Target, an ImmA/IrrE family metallo-endopeptidase from Eubacteriales (possibly a single domain of it): MHQQIRQKVLKLIKKYNTSDPDKLADFLNIKIVEWDLGNQAGSYRLLKRKKVIFLNSKLSFHQRKIVLAHELGHALLHPTTNCYFIQNKTLLCSSKIEKEANIFACELLINDELLGEYIGKSINEIAAAEYLPAELLKLKLNGQKPFYF

Starting binder, a 125-residue nanobody (VHH): QVQLVETGGGLVQAGGSLRLSCAASGRTFSKAPMAWFRQAPGTEREFVALITRRGRADYADSVKGRFVISRDNDKNMAYLQMNSLKSEDTAIYYCGAILPTGVIENVELVKPDYWGQGTQVTVSS

Computed backbone of the complex, before any changes:
């Protein structure tokens, strides 16, 4: 599961030469709508064959990037699943669909070379330097395979 | 398999200098962090220096200011310039490549996944 999602993300980054979720949404013809969603961070919906991502207009700059990457995961992994808005600012979730979207987000936003560049640094130092929640970073690390030459 | 080959060891007088080289074979080895370790008789291998892909270097306190680690990613080479050598620097020096699978907070606890055969450095008093 994690490795299959990782390979899809790597192919996506290679195809469009970017990991920027806003640029990817544009390349993939996915509409982004920003609106006050109350306590919901975001959602994805397929409307008349148009993929639409809703983002809470109250998200901070860094939160928006993370939520957008998560909703892109839904758009690409669960394209025909219409999800209700889910209030949760944490990246820990109980459902398989939400876990898969979080895996997509961590693989999109976190460079594979990260661990090698931060040898000698704690997970909190890495998360702070990369403007990432520590839990998203832990999710990436849990899926990492040994690198063979 | 991946192979690492150290060169440049030898006999040198105290106060002198040596430059060790580590040649890596295999695809894209230039992306791995590289490290030097050393082992004197009767001791465990100890960390000497590490360099990340992008050039950030860390050193053991015992060599800081005297040794300089560097790399050439296009040639798949890592280097250790050893200056102001002391008799306690006498050891077999090993090049290592690291494939990190987790956070490593203490650089001296790094454990390379691949090792070279080692090159002897002997510092005479």

Residues are numbered sequentially along each chain, with no antibody numbering scheme. All structures and binding outcomes described here are computed, and none is measured.

The starting design sits on a stretch of the target that runs from a helix bearing E113, L115, G116 and E117, through the loop I119 to S122, into a helix bearing I123 and I126. Binder CDR2 supplies the polar contacts with the first helix: R53 forms a salt bridge with target E113, while T52, R53, R54 and R56 hydrogen-bond to target E117. Binder P33, L50, I98 and I104 gather around target I119. In CDR3, P100 rests on target L115 and G116, and V103 to E105 follow the target loop, with a backbone hydrogen bond between binder I104 and target G120. This design is the first baseline.

## Round 1: R53K and R56I

The CDR2 pair R53K and R56I is annotated as affinity-reducing in the prediction. Lysine 53 keeps the salt bridge with target E113, but loses the arginine's packing there and the backbone hydrogen bond to target E117. R56 donates hydrogen bonds to the backbone of target E117 and I119, which an isoleucine side chain cannot do, and I56 only grazes E117. The pose shifts, and binder V103 leaves target S122. The lost hydrogen bonds are a plausible cause, although the two mutations are not separated. Neither is kept.

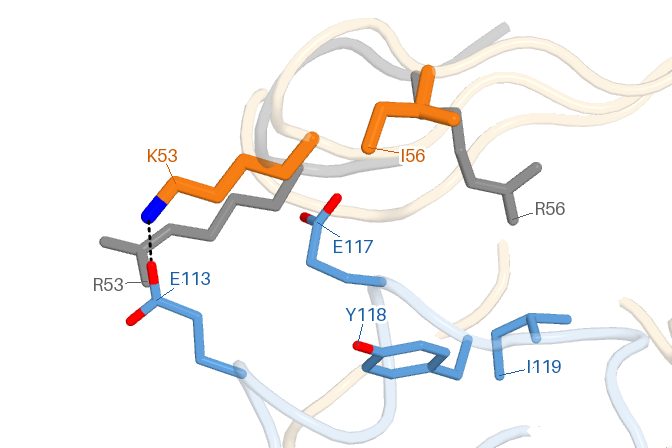
R53K and R56I near target E113, E117 and I119, with old side chains in gray, new ones in orange and target residues in blue. Here and below, any dashes link polar atoms that lie close in one sampled model; the discussion ignores those that don't recur across predictions.

## Round 2: D58E and G102D

Following D58E in CDR2 and G102D in CDR3, the target is predicted to be bound better than by the baseline. The longer glutamate at 58 retains a faint contact with target I119 and brushes target K121, whose positive charge may suit it. Aspartate 102 lies lightly against target L115, as the glycine does, and also reaches target L141. These marginal contacts do not clearly explain the gain, and neither mutation can take the credit alone. Both enter the baseline.

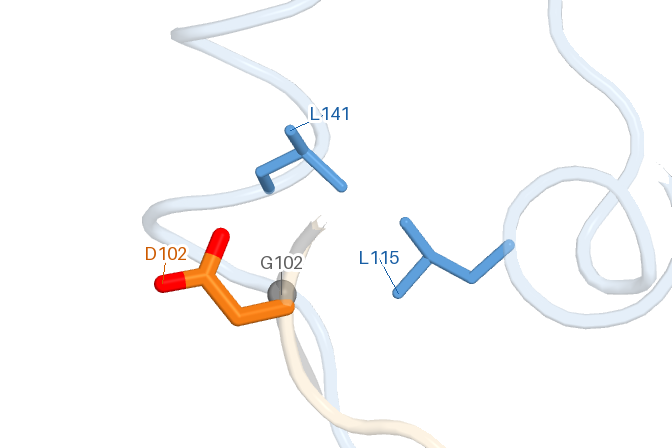
G102D beside target L115 and L141.

## Round 3: D102F and E105S

Swapped into the baseline, D102F and E105S severely impair predicted binding. The variant yields no reliable pose, so its new contacts are unknown. In the baseline, binder D102 only skims target L115 and L141, while binder E105 lies against target S122. A serine at 105 may be too short to maintain that contact with the loop, but the loss cannot be assigned to either mutation. Both are discarded.

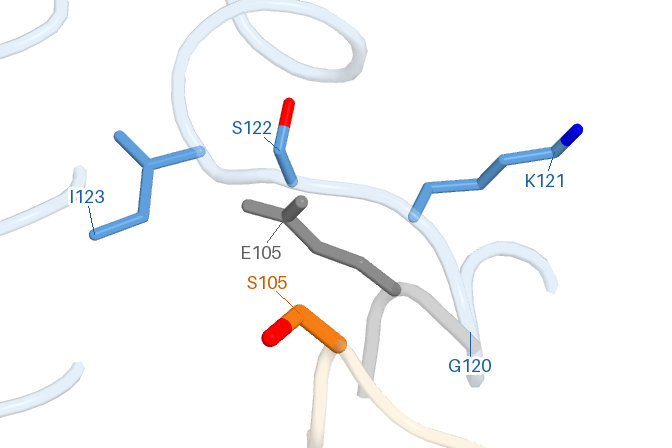
E105S with target G120, K121, S122 and I123.

## Round 4: T52S and I98P

Scoring T52S with I98P suggests much poorer binding, and the complex cannot be modelled with confidence. Binder T52 both hydrogen-bonds to and packs against target E117; serine preserves the hydroxyl but lacks the methyl group. Binder I98 covers part of target I119, and proline would shorten that side chain while constraining the backbone at the base of CDR3. Either effect could contribute. The baseline stands.

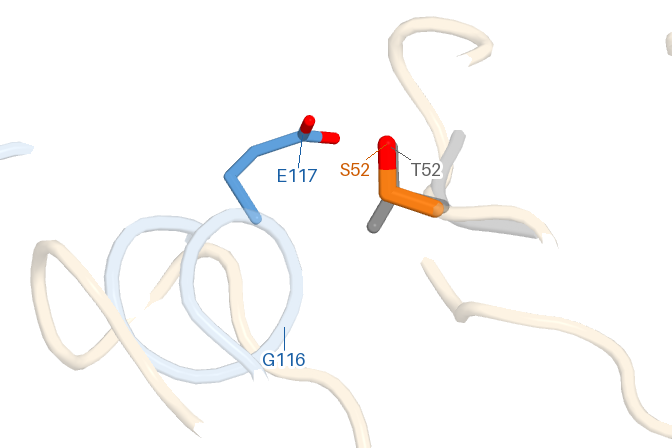
T52S near target G116 and E117, with the variant laid onto the earlier design's pose.

## Round 5: R54S

Predicted status of R54S: affinity approximately retained from the baseline. Binder R54 packs against target E117 and makes a backbone hydrogen bond to it. Serine preserves the backbone bond and replaces the packing with a further hydrogen bond to the same glutamate. The long, charged side chain thus appears dispensable in this setting, at least when a small polar group takes its place. With no clear gain, R54 stays.

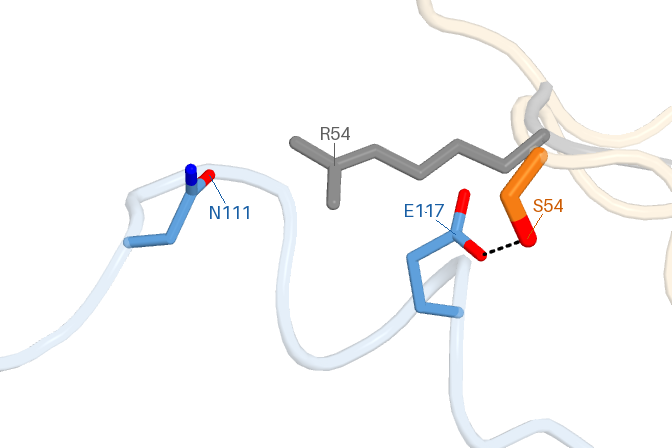
R54S with target N111 and E117.

## Round 6: R54G and D102N

The predicted annotation for R54G with D102N is strongly affinity-reducing. No dependable pose emerges. Unlike serine, glycine at 54 offers target E117 no side chain at all, and it may loosen CDR2. Asparagine at 102 keeps the aspartate's size but removes its charge, at a position only lightly in contact with target L115 and L141. Those weak contacts offer little explanation, and the responsible mutation remains unidentified. Neither is carried forward.

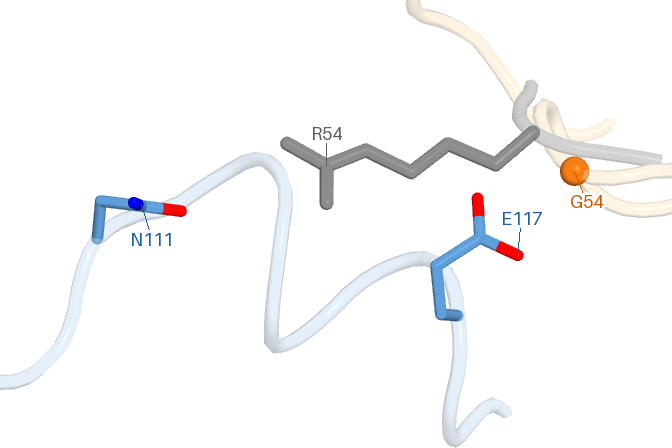
R54G next to target N111 and E117.

## Round 7: I98F and D102E

With I98F and D102E, the target is expected to be bound far worse than by the baseline. The binder again has no well-defined placement. An aromatic ring at 98 may not fit the space that isoleucine fills against target I119, while glutamate at 102 extends a charge near the hydrophobic target residues L115 and L141. Both variants altering I98 fare very poorly, but each carries a second mutation, so the case for isoleucine is indirect. The baseline is unchanged.

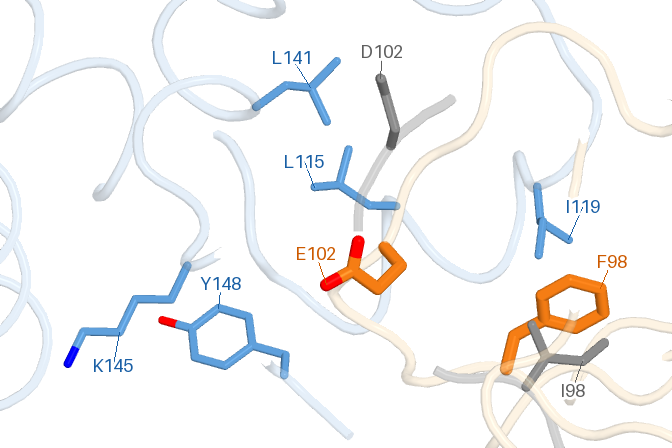
I98F and D102E among target L115, I119, L141, K145 and Y148.

## Round 8: L50S and E58I

Introduced into the baseline, L50S and E58I sharply weaken modelled binding. No credible pose is obtained. Binder L50 belongs to the nonpolar group around target I119, and a small polar serine would probably leave a gap there. Isoleucine at 58 also removes the negative charge near target K121. The loss of leucine packing is an attractive explanation, but it is not tested alone. Both mutations are dropped.

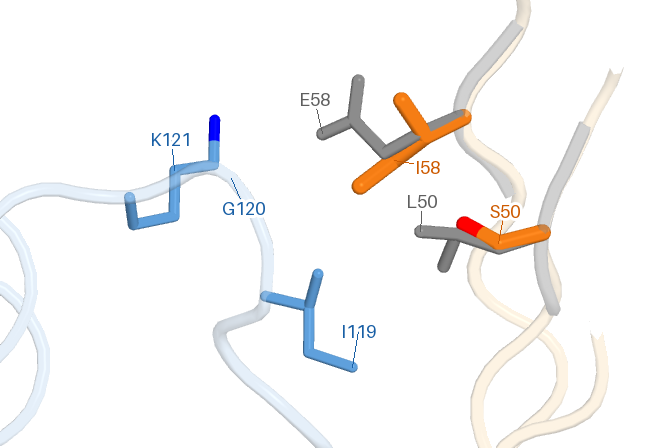
L50S and E58I near target I119, G120 and K121, with the variant superposed on the earlier design's pose.

## Round 9: K31Q

Scoring the CDR1 mutation K31Q suggests essentially unchanged binding. Lysine and glutamine both make only glancing contact with target E113. Although the lysine's charge complements that glutamate, it forms no salt bridge in the baseline, which probably explains why neutralizing it matters so little. K31 is retained.

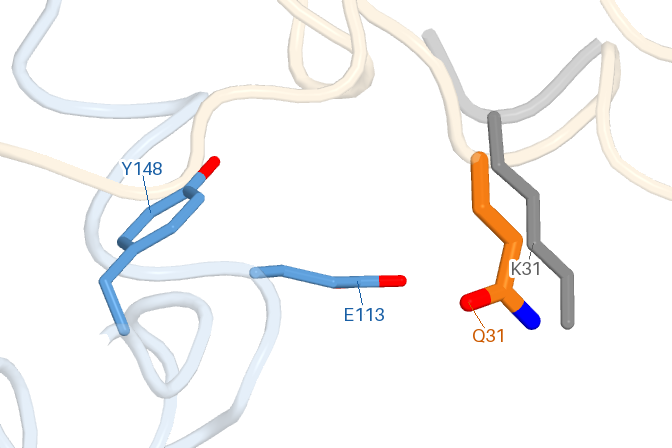
K31Q with target E113 and Y148.

## Round 10: V103I and L109D

Status of V103I with L109D: predicted affinity improved over the baseline. Binder V103 rests on target S122 and I126, whereas the larger isoleucine settles against target L115, L137, K140 and L141. This largely hydrophobic surface suits a branched aliphatic side chain. Elsewhere, binder R56 gains packing on target K121, and binder E105 gains a hydrogen bond to the backbone of target I123. Position 109 has no persistent target contact as either residue. The contacts therefore point to I103, although an indirect effect of D109 on CDR3 is not excluded. Both join the baseline.

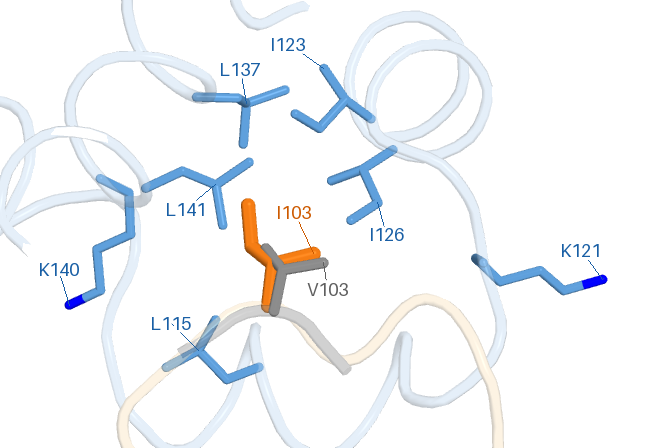
V103I among target L115, I126, L137, K140 and L141, with the old binder laid onto the new pose.

## Round 11: P100L

P100L is annotated as affinity-reducing in the model. Binder P100 sits on target L115. Leucine keeps this contact and adds target I119, but binder I103 loses its packing on target K140. The proline ring may hold CDR3 in a shape that seats neighbouring residues, a role that extra hydrophobic surface would not replace. Proline remains in the baseline.

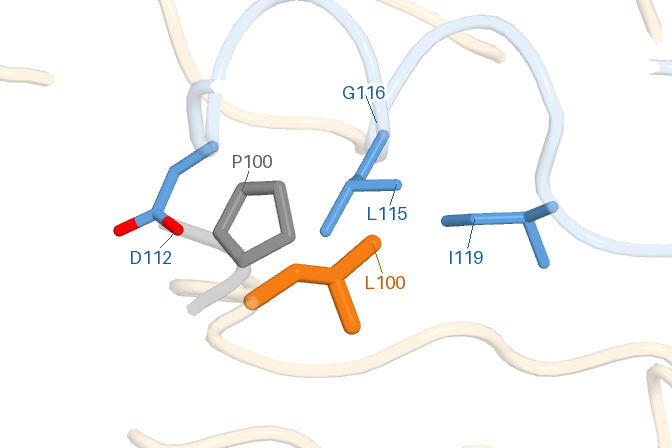
P100L with target D112, L115, G116 and I119.

## Round 12: D102F

After D102F alone, the target is predicted to be bound better than by the baseline. In the current pose, binder D102 lies against target Q144; phenylalanine instead packs on target N142 and K145, where its ring can cover the nonpolar parts of polar side chains. Its neighbours also engage more closely. Binder T101 and I103 gain backbone hydrogen bonds to target K140, and I103 adds packing on target I126.

The same mutation appears in the much poorer variant of round 3. That loss may therefore stem from E105S, or phenylalanine may help only once the round 10 mutations are present. F102 is adopted into the baseline.

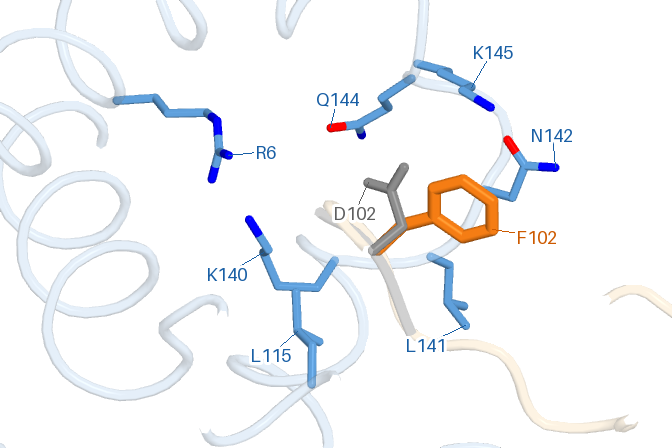
D102F near target K140, L141, N142, Q144 and K145.

## Round 13: P100L and I104L

Placed in the baseline together, P100L and I104L greatly impair predicted binding. The pose shifts, and leucine 100 meets target P146 rather than L115. Leucine 104 keeps the backbone hydrogen bond with target G120 but loses the isoleucine's packing on target I119. Binder K31 gains a salt bridge with target E113, while binder R54 loses the one it makes in the current baseline. Binder T101 gives up both its packing on target R6 and its bond to target K140.

The loss exceeds that of P100L alone, which hints that branching at 104 matters, although the baselines differ. Neither mutation is kept.

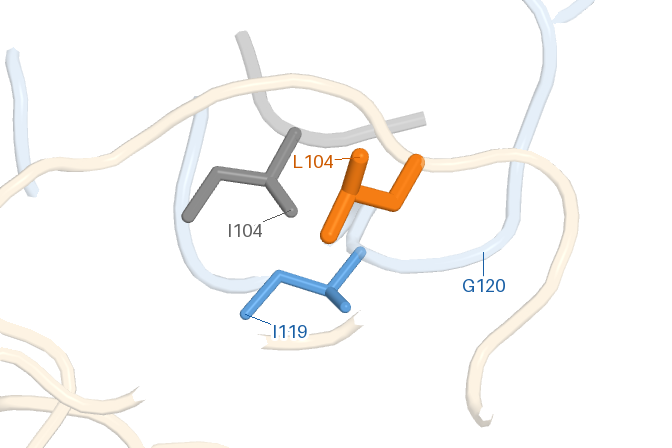
I104L beside target I119 and G120.

## Round 14: P100V

Scoring P100V suggests poorer binding to the target. Valine contacts target L115, G116 and I119, where proline packs only on L115. However, binder I98 leaves target I119, T101 leaves target R6, and R54 loses its salt bridge with target E113. As with leucine, local gains accompany losses elsewhere, supporting the inference that proline organizes the loop. P100 stays.

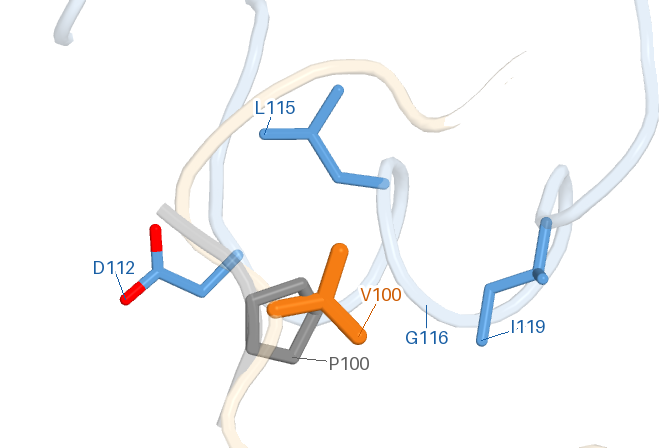
P100V with target D112, L115, G116 and I119.

## Round 15: F102L and E105Q

Status of F102L with E105Q: predicted affinity diminished versus the baseline. Glutamine 105 reproduces the glutamate's packing on target K121 and S122 and its hydrogen bond to the backbone of target I123. Leucine 102 moves to target Q144, abandoning N142 and K145. Binder P100 gains contact with target G116, and binder I103 forms a backbone hydrogen bond to target Q144. However, the bonds from T101 and I103 to target K140 disappear, as does I103 packing on target I126.

This largely reverses round 12 and suggests that the aromatic ring matters, although the lost charge at 105 may also contribute. The baseline is retained.

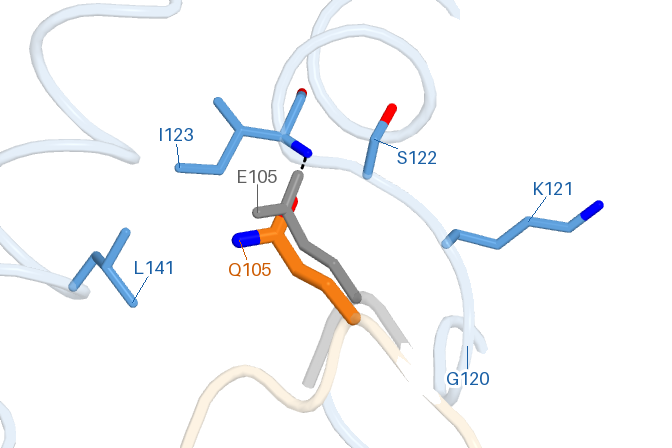
E105Q with target G120, K121, S122 and I123.

## Final design and site preferences

The best design is the round 12 baseline, which differs from the start by D58E, G102F, V103I and L109D. It is predicted to bind far better than the starting nanobody, with a confidently modelled interface.

Final sequence: QVQLVETGGGLVQAGGSLRLSCAASGRTFSKAPMAWFRQAPGTEREFVALITRRGRAEYADSVKGRFVISRDNDKNMAYLQMNSLKSEDTAIYYCGAILPTFIIENVEDVKPDYWGQGTQVTVSS

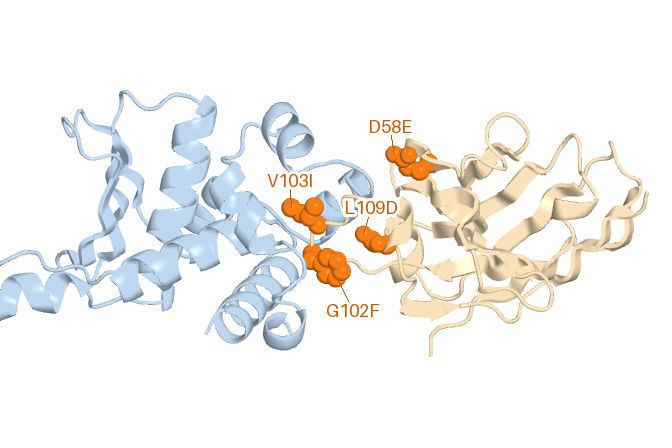
The whole final complex, with the target in pale blue, the binder in pale orange and side chains that differ from the start as orange spheres.

The predictions favor a CDR3 that combines a constrained backbone with well-fitted hydrophobic side chains. Proline suits binder position 100 against target L115, and phenylalanine suits 102 against target N142 and K145. Isoleucine at 103 fills the surface formed by target L115, I126, L137, K140 and L141. Backbone hydrogen bonds from binder T101 and I103 to target K140, and from I104 to target G120, accompany this packing. At 105, glutamate or glutamine can reach the backbone of target I123.

On evidence mostly from paired mutations, the predictions also favor keeping binder P33, L50, I98 and I104 around target I119, with T52, R53 and R56 supplying polar contacts to target E113, E117 and the adjacent backbone. Position 31 tolerates glutamine and 54 tolerates serine in the baseline tested, while the individual contributions of E58 and D109 remain unresolved. The changes to avoid are replacing P100 with leucine or valine and, less certainly, reshaping the side chains around target I119, removing CDR2 hydrogen-bond donors, or giving up the aromatic ring at 102.